Scientist: How does a nanobody grip a site that mixes greasy and aromatic side chains with charges and exposed loop backbone? The target is a carboxypeptidase regulatory-like domain-containing protein from Pseudomonadota.

Target sequence: MLVAAGLLSVASGMQQATTAQGQKYVSGGVSDDERIEMQAQRDRYSLWVLTAASKSGAYLSNVQVVITDAQKKAVFDAPLDGPWLFVDLPLGRYTVQATYQGETQTRVTTIHPGDHHQAIFYFDTGDTTSVSLDTAPR

Starting nanobody: EVQLVESGGRLVRTGGSLRLSCAASGSTSDIITMGWFRQAPGKEREVVALINTQDGYTWHADFVKGRFTISRDNAKNTVYLQMNSLKPEDTAVYYCAARVWLTRGYYWGQGTQVTVSS

Structure prediction before any mutation:
Amino acid sequence: MLVAAGLLSVASGMQQATTAQGQKYVSGGVSDDERIEMQAQRDRYSLWVLTAASKSGAYLSNVQVVITDAQKKAVFDAPLDGPWLFVDLPLGRYTVQATYQGETQTRVTTIHPGDHHQAIFYFDTGDTTSVSLDTAPR
Amino acid sequence: EVQLVESGGRLVRTGGSLRLSCAASGSTSDIITMGWFRQAPGKEREVVALINTQDGYTWHADFVKGRFTISRDNAKNTVYLQMNSLKPEDTAVYYCAARVWLTRGYYWGQGTQVTVSS
């Protein structure tokens, strides 16, 4: 499920853009090729958000992610088409909220110089859906 | 490939304590999560606890409610499950699990049996 602008690039579903505040991000990871490509560039981003089902470990789609800064201003606020979001956040304290099927989990993280912070969110409800990405074509 | 070897399962009395260990070997640099699952006879395998290998963030299933604690030894690629206040319902084979960046789902160990006697 790609936005119209991404139609021509593909099956990949990766979206590279900037936040309203100018931070670069990439989201995606729907296919194996996307995950390989995103993993290869992950060092360009200070925060790596991943979403998965707790029982199966299947990577999930359609998790809503909100990232707010220390002043509670939203830096990122969107549903993820794929399981991965990498964002190049400035130094500072951030709150990351991930919501899937009505369940919200929250993490607070602080970005220091040179950090690459990995935050994986596990959802029990991810194992009850028929649309898990691990059942998608490889 | 990642290999996981569990140890520490044994028979304990109700109310007792037990610590399980799991050592990871092989391509361990790509591991992002380690954890413990359990499976009682006739039941589905269920997640007990997960730990992020980078920052140590932990997730525990509600049914263990502070009785079990997952922890990690960063230097040894080893995770532990400290099990306190054990009940007969905790009787199961306990499996170590690991998730890596590119795989779908978990790698599994062979399991270690925990039996809690009344």

Colleague: Nothing here is measured in a lab; structures and outcomes alike are computed predictions. Numbering is sequential along each chain, with no antibody scheme. Each mutant is compared with the parent sequence, meaning the best design so far.

Scientist: Should L102→I, in the binder's CDR3, be avoided?

Colleague: In this background, yes: predicted binding drops sharply. L102 lies against the target's helical R35, I36 and Q39, whereas the mutant has no reliable pose. Isoleucine branches closer to the backbone, which may fit poorly in this version of the binder.

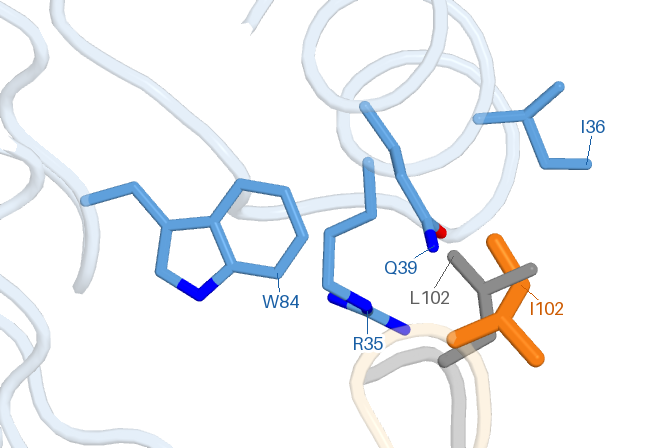
L102→I near target R35, I36, Q39 and W84, with the old side chain gray, the new one orange and target residues blue. Each close-up shows one of several predicted models, with close polar atoms joined by dashes; the text follows the consensus of the predictions, so the two can differ.

Scientist: True or false: N52→H in CDR2 with R104→H in CDR3 would outperform the parent sequence.

Colleague: False, it is predicted to do far worse. N52 hydrogen-bonds to target Q118 through both its backbone and side chain, while R104 grazes target D134. With two histidines, the binder's placement is uncertain, and neither change can be blamed alone.

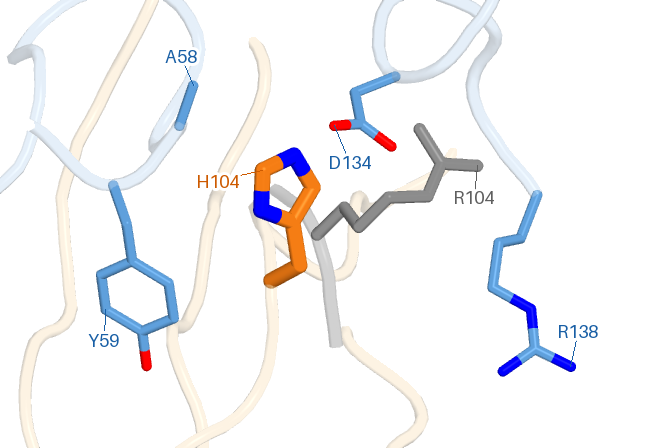
R104→H near target A58, Y59, D134 and R138.

Scientist: Would N52→E help or hurt the interaction?

Colleague: Neither, really, in the prediction. Glutamate trades the bonds to target Q118 for a salt bridge with target R107, plus packing and a backbone hydrogen bond at target I120. Binder Q54 also loses its bond to Q118's backbone. Gains and losses may cancel, and the parent sequence stays.

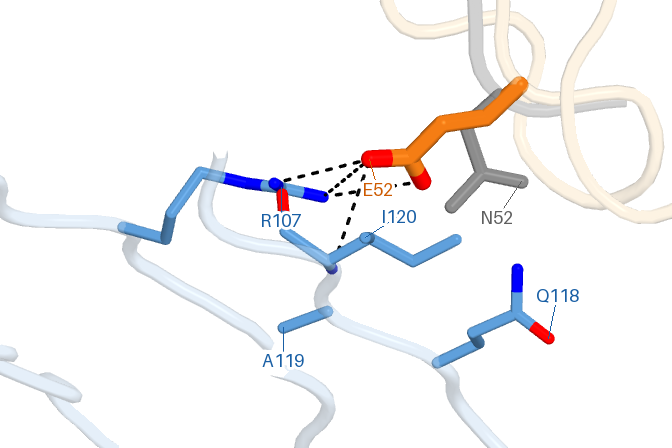
N52→E near target R107, Q118, A119 and I120.

Scientist: Should I prioritize W101→F in CDR3?

Colleague: No, predicted binding falls steeply. W101 nestles among target Q39, R42, W48, L50, W84 and F86, and its backbone bonds to target Y59. Phenylalanine yields no trustworthy pose, perhaps because its smaller ring cannot fill that largely hydrophobic pocket.

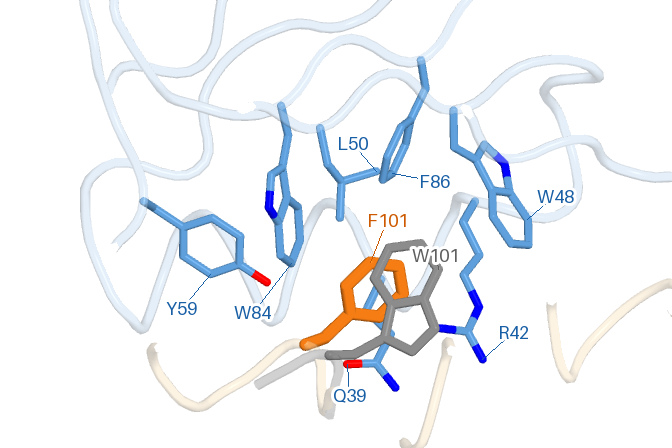
W101→F among target Q39, R42, W48, L50, Y59, W84 and F86.

Scientist: Describe the predicted consequence of T33→L, in CDR1.

Colleague: Decline, and a large one. T33 both hydrogen-bonds to target Y122 and rests against it. Leucine adds bulk and removes the hydroxyl, either of which could explain why this mutant cannot be placed reliably.

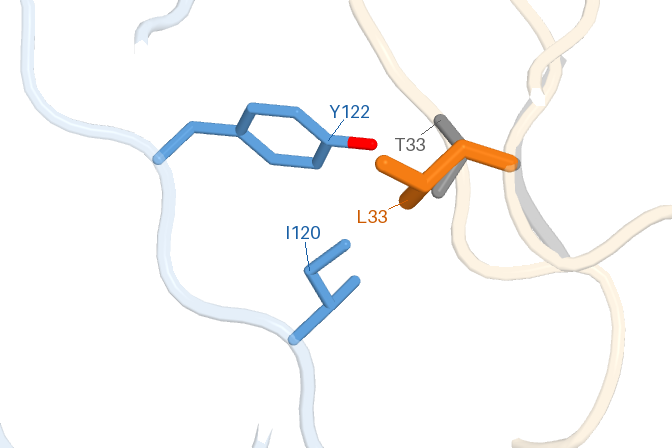
T33→L laid onto the parent sequence's pose, beside target I120 and Y122.

Scientist: Should the CDR2 pair N52→E and W59→T be avoided?

Colleague: No, it boosts predicted binding, and both changes enter the parent sequence. E52 again exchanges target Q118 for R107 and I120. W59 only brushes target D124, and T59 has no lasting contact. Binder Y106 gains packing on target K55, while binder Q54 loses its bond to Q118's backbone. Since N52→E alone is neutral, W59→T appears to matter in its company, though the contacts don't show how.

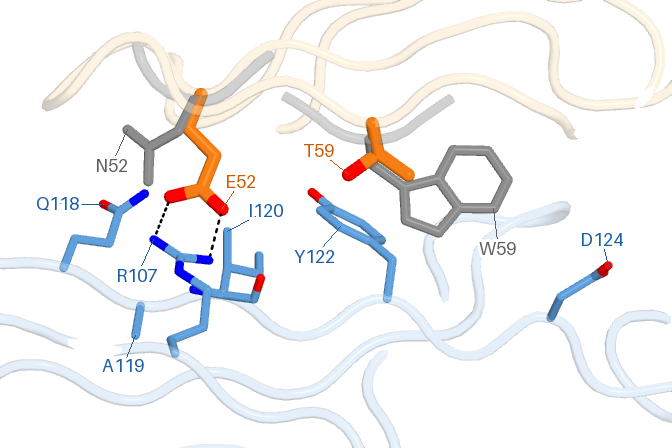
N52→E and W59→T near target R107, Q118, I120, Y122 and D124.

Scientist: True or false: T33→F would beat this parent sequence.

Colleague: False, it is expected to bind far worse. Threonine's hydrogen bond and packing at target Y122 give way to an uncertain pose. Together with leucine, this suggests the position needs something small, polar or both.

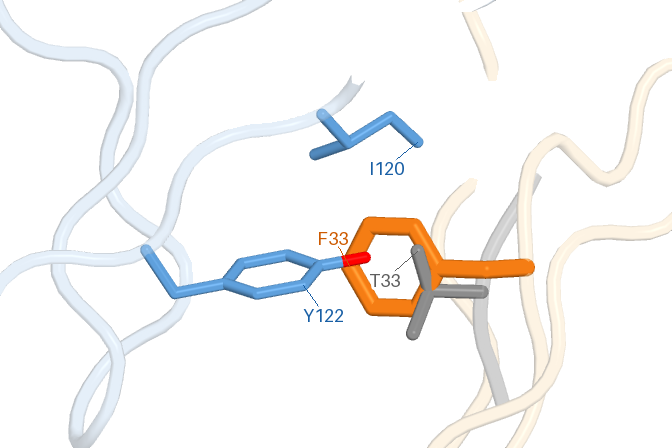
T33→F beside target I120 and Y122.

Scientist: Would Y57→F in CDR2 with Y107→F in CDR3 help or hurt?

Colleague: Neither, as modelled, so they are not kept. Either ring at binder position 57 leans on target R107, and neither at binder position 107 holds a target contact. Binder Q54 regains its bond to target Q118's backbone. Both hydroxyls seem dispensable.

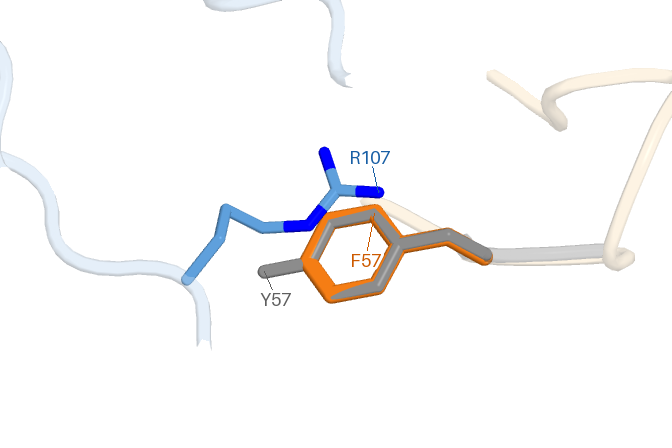
Y57→F beside target R107.

Scientist: Should I prioritize R99→Q in CDR3?

Colleague: Yes, predicted binding rises, and the change is carried forward. Arginine bonds to target G57's backbone and lies against target Y59. Glutamine keeps that bond, packs against target G57 and Y122 instead, and hydrogen-bonds to Y122. The shorter, neutral amide may suit the gap between loop and strand, although binder R104 loses a backbone bond with target A58.

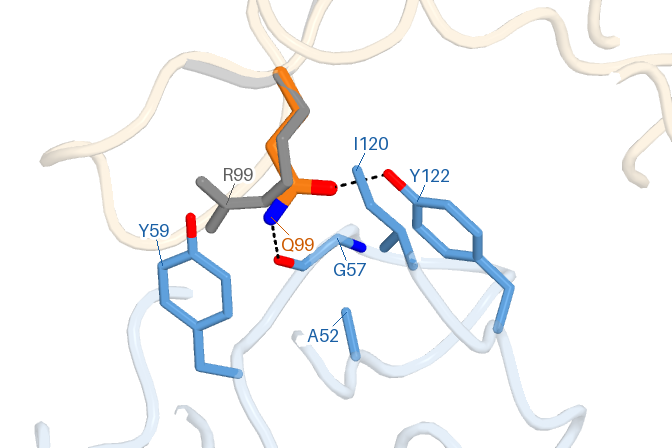
R99→Q near target A52, G57, Y59, I120 and Y122.

Scientist: What is the predicted effect of T103→Y in CDR3?

Colleague: None. Both residues only skim target Y59, so the larger ring seems to find nothing more to hold. T103 stays.

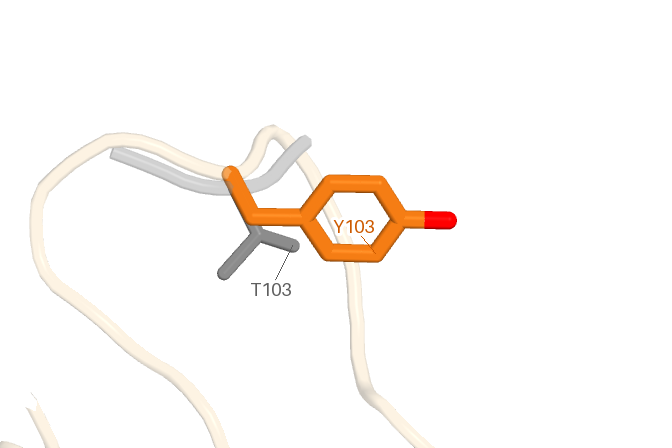
T103→Y, with no target residue close enough to draw.

Scientist: Should Q54→H in CDR2 be avoided?

Colleague: Not necessarily; it is predicted to be neutral. Both residues bond to target H116's backbone and touch target Q118. Histidine also reaches target W48, without evident benefit, so Q54 stays.

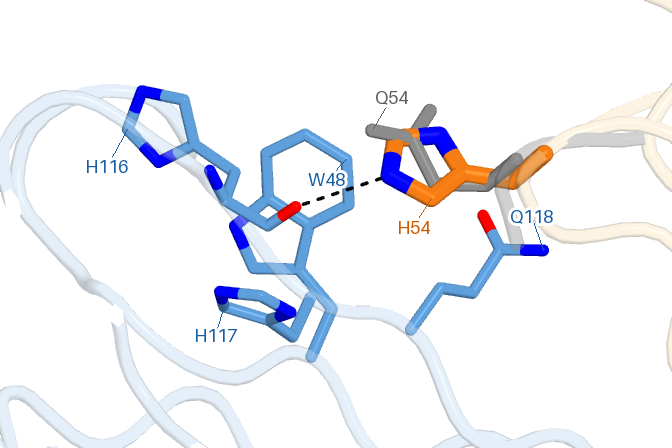
Q54→H near target W48, H116, H117 and Q118.

Scientist: True or false: R104→S would outperform the parent sequence.

Colleague: True, predicted binding improves, and this becomes the parent sequence. Here R104 forms salt bridges with target D32 and D134, but sits near the positive target R35. Serine instead packs against target Y59 and bonds to its backbone. Relief from repulsion, plus that bond, may outweigh the lost bridges.

Other contacts shift too. Binder Q54 gains packing on target H117 and a bond to target Q118's backbone, which binder D55 loses. Binder Q99 trades packing on target Y122 for Y59.

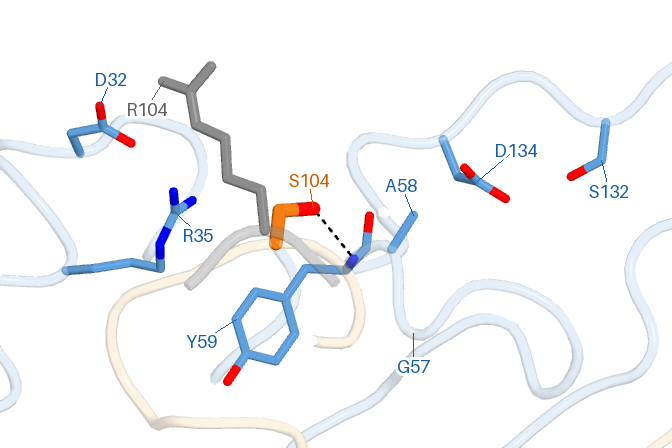
R104→S near target D32, R35, Y59 and D134.

Scientist: Would E52→S with L102→I help or hurt?

Colleague: Neither, by prediction, and the parent sequence stands. Serine gives up target R107 and I120 for a glancing contact with Q118. Isoleucine keeps the backbone bond to target R35 but loses leucine's packing along that helix. The contacts don't explain why isoleucine is tolerated here yet so costly in the starting design; its effect apparently depends on the surrounding sequence.

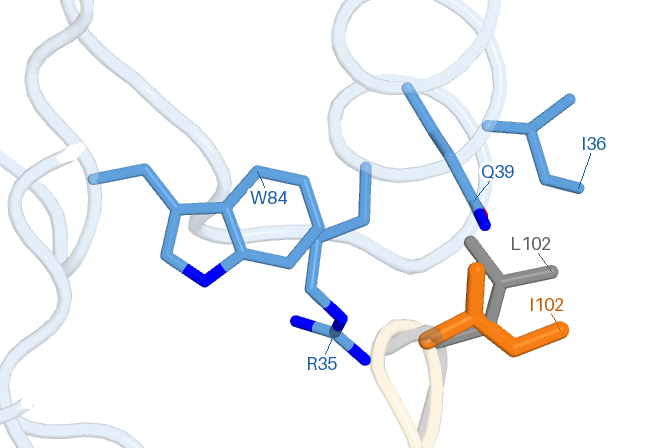
L102→I near target R35, I36, Q39 and W84.

Scientist: Should I prioritize G105→Q in CDR3?

Colleague: No particular reason to; predicted binding is about the same, so glycine stays. Its backbone bond with target G57 gives way to faint contacts with target S56, G57 and A58. Binder E52 gains a bond to target I120's backbone, which may compensate.

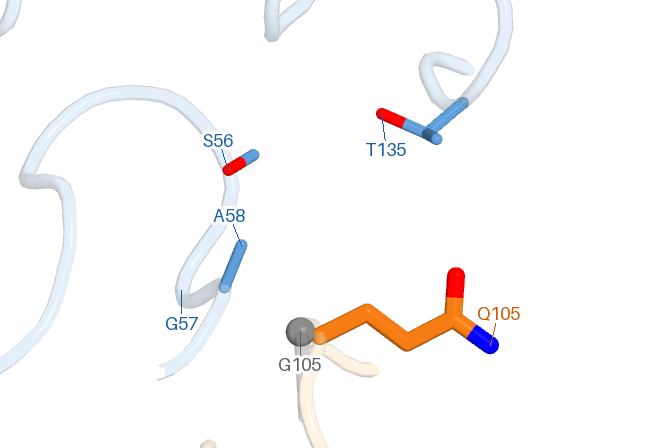
G105→Q near target S56, G57, A58 and T135.

Scientist: Give me a verdict on the predicted consequence of Y106→P in CDR3.

Colleague: Decline, a steep one. Y106 spreads across the target loop from S54 to G57 and reaches target Y122, with bonds to the S54 and S56 backbones. Proline, lacking both the aromatic ring and a backbone NH, keeps only G57. Binder I32 also loses target I120, and binder T33 loses Y122, suggesting the disruption spreads to CDR1. New contacts from binder E44, Q54 and S104 don't make up for it.

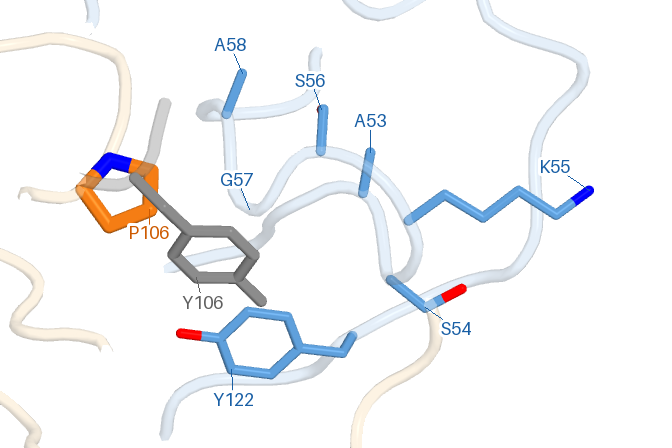
Y106→P near target S54, K55, S56, G57 and Y122.

Scientist: Should E52→G with Q99→R be avoided?

Colleague: Yes, predicted binding drops greatly. Glycine loses the salt bridge to target R107 and the packing on I120. Arginine keeps the bond to target G57 and the contact with Y59, but loses the bond to Y122. Either change may contribute, and this mutant cannot separate them.

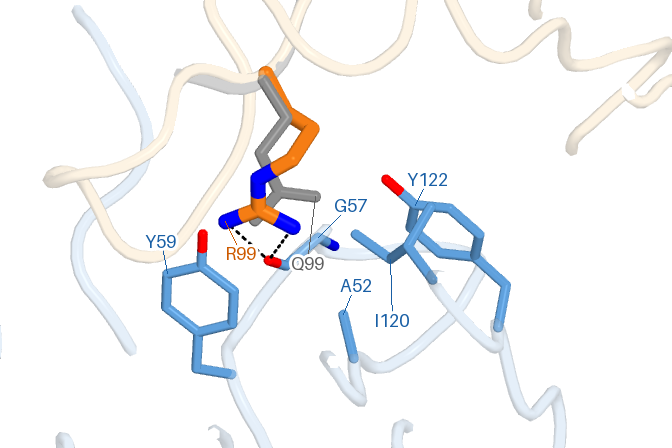
Q99→R near target A52, G57, Y59, I120 and Y122.

Scientist: Which design comes out best overall?

Colleague: The one carrying N52→E, W59→T, R99→Q and R104→S. It is predicted to bind far better than the start, with a confidently modelled interface.

Its sequence: EVQLVESGGRLVRTGGSLRLSCAASGSTSDIITMGWFRQAPGKEREVVALIETQDGYTTHADFVKGRFTISRDNAKNTVYLQMNSLKPEDTAVYYCAAQVWLTSGYYWGQGTQVTVSS

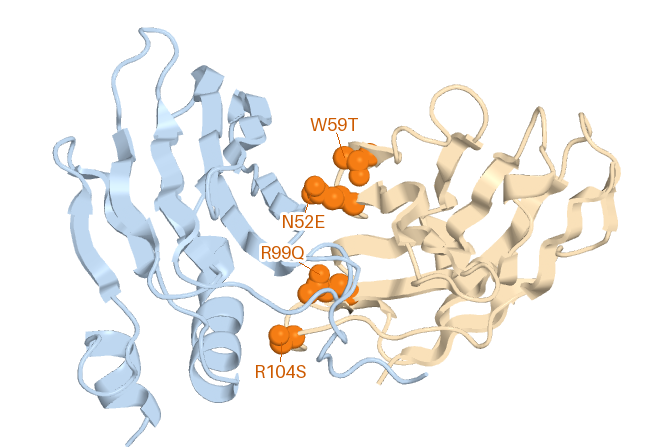
The final complex, with the target pale blue, the binder pale orange and side chains that differ from the start as orange spheres.

Scientist: So what does this target want from a binder?

Colleague: The predictions favor two large aromatics in CDR3: W101 in the hydrophobic pocket and Y106 along the target's S54 to G57 loop. They also favor modest, neutral hydrogen-bonding side chains, with binder T33 and Q99 meeting target Y122 and binder S104 meeting target Y59. Leucine is the safer choice at binder position 102, against the helix. In CDR2, they favor E52 paired with T59, though glutamate's salt bridge brings no net gain alone.

Binder positions 54, 57, 103, 105 and 107 tolerate the alternatives tried. The predictions argue against bulky hydrophobes at 33, a smaller ring at 101 and proline at 106, and against combining H52 with H104 or G52 with R99.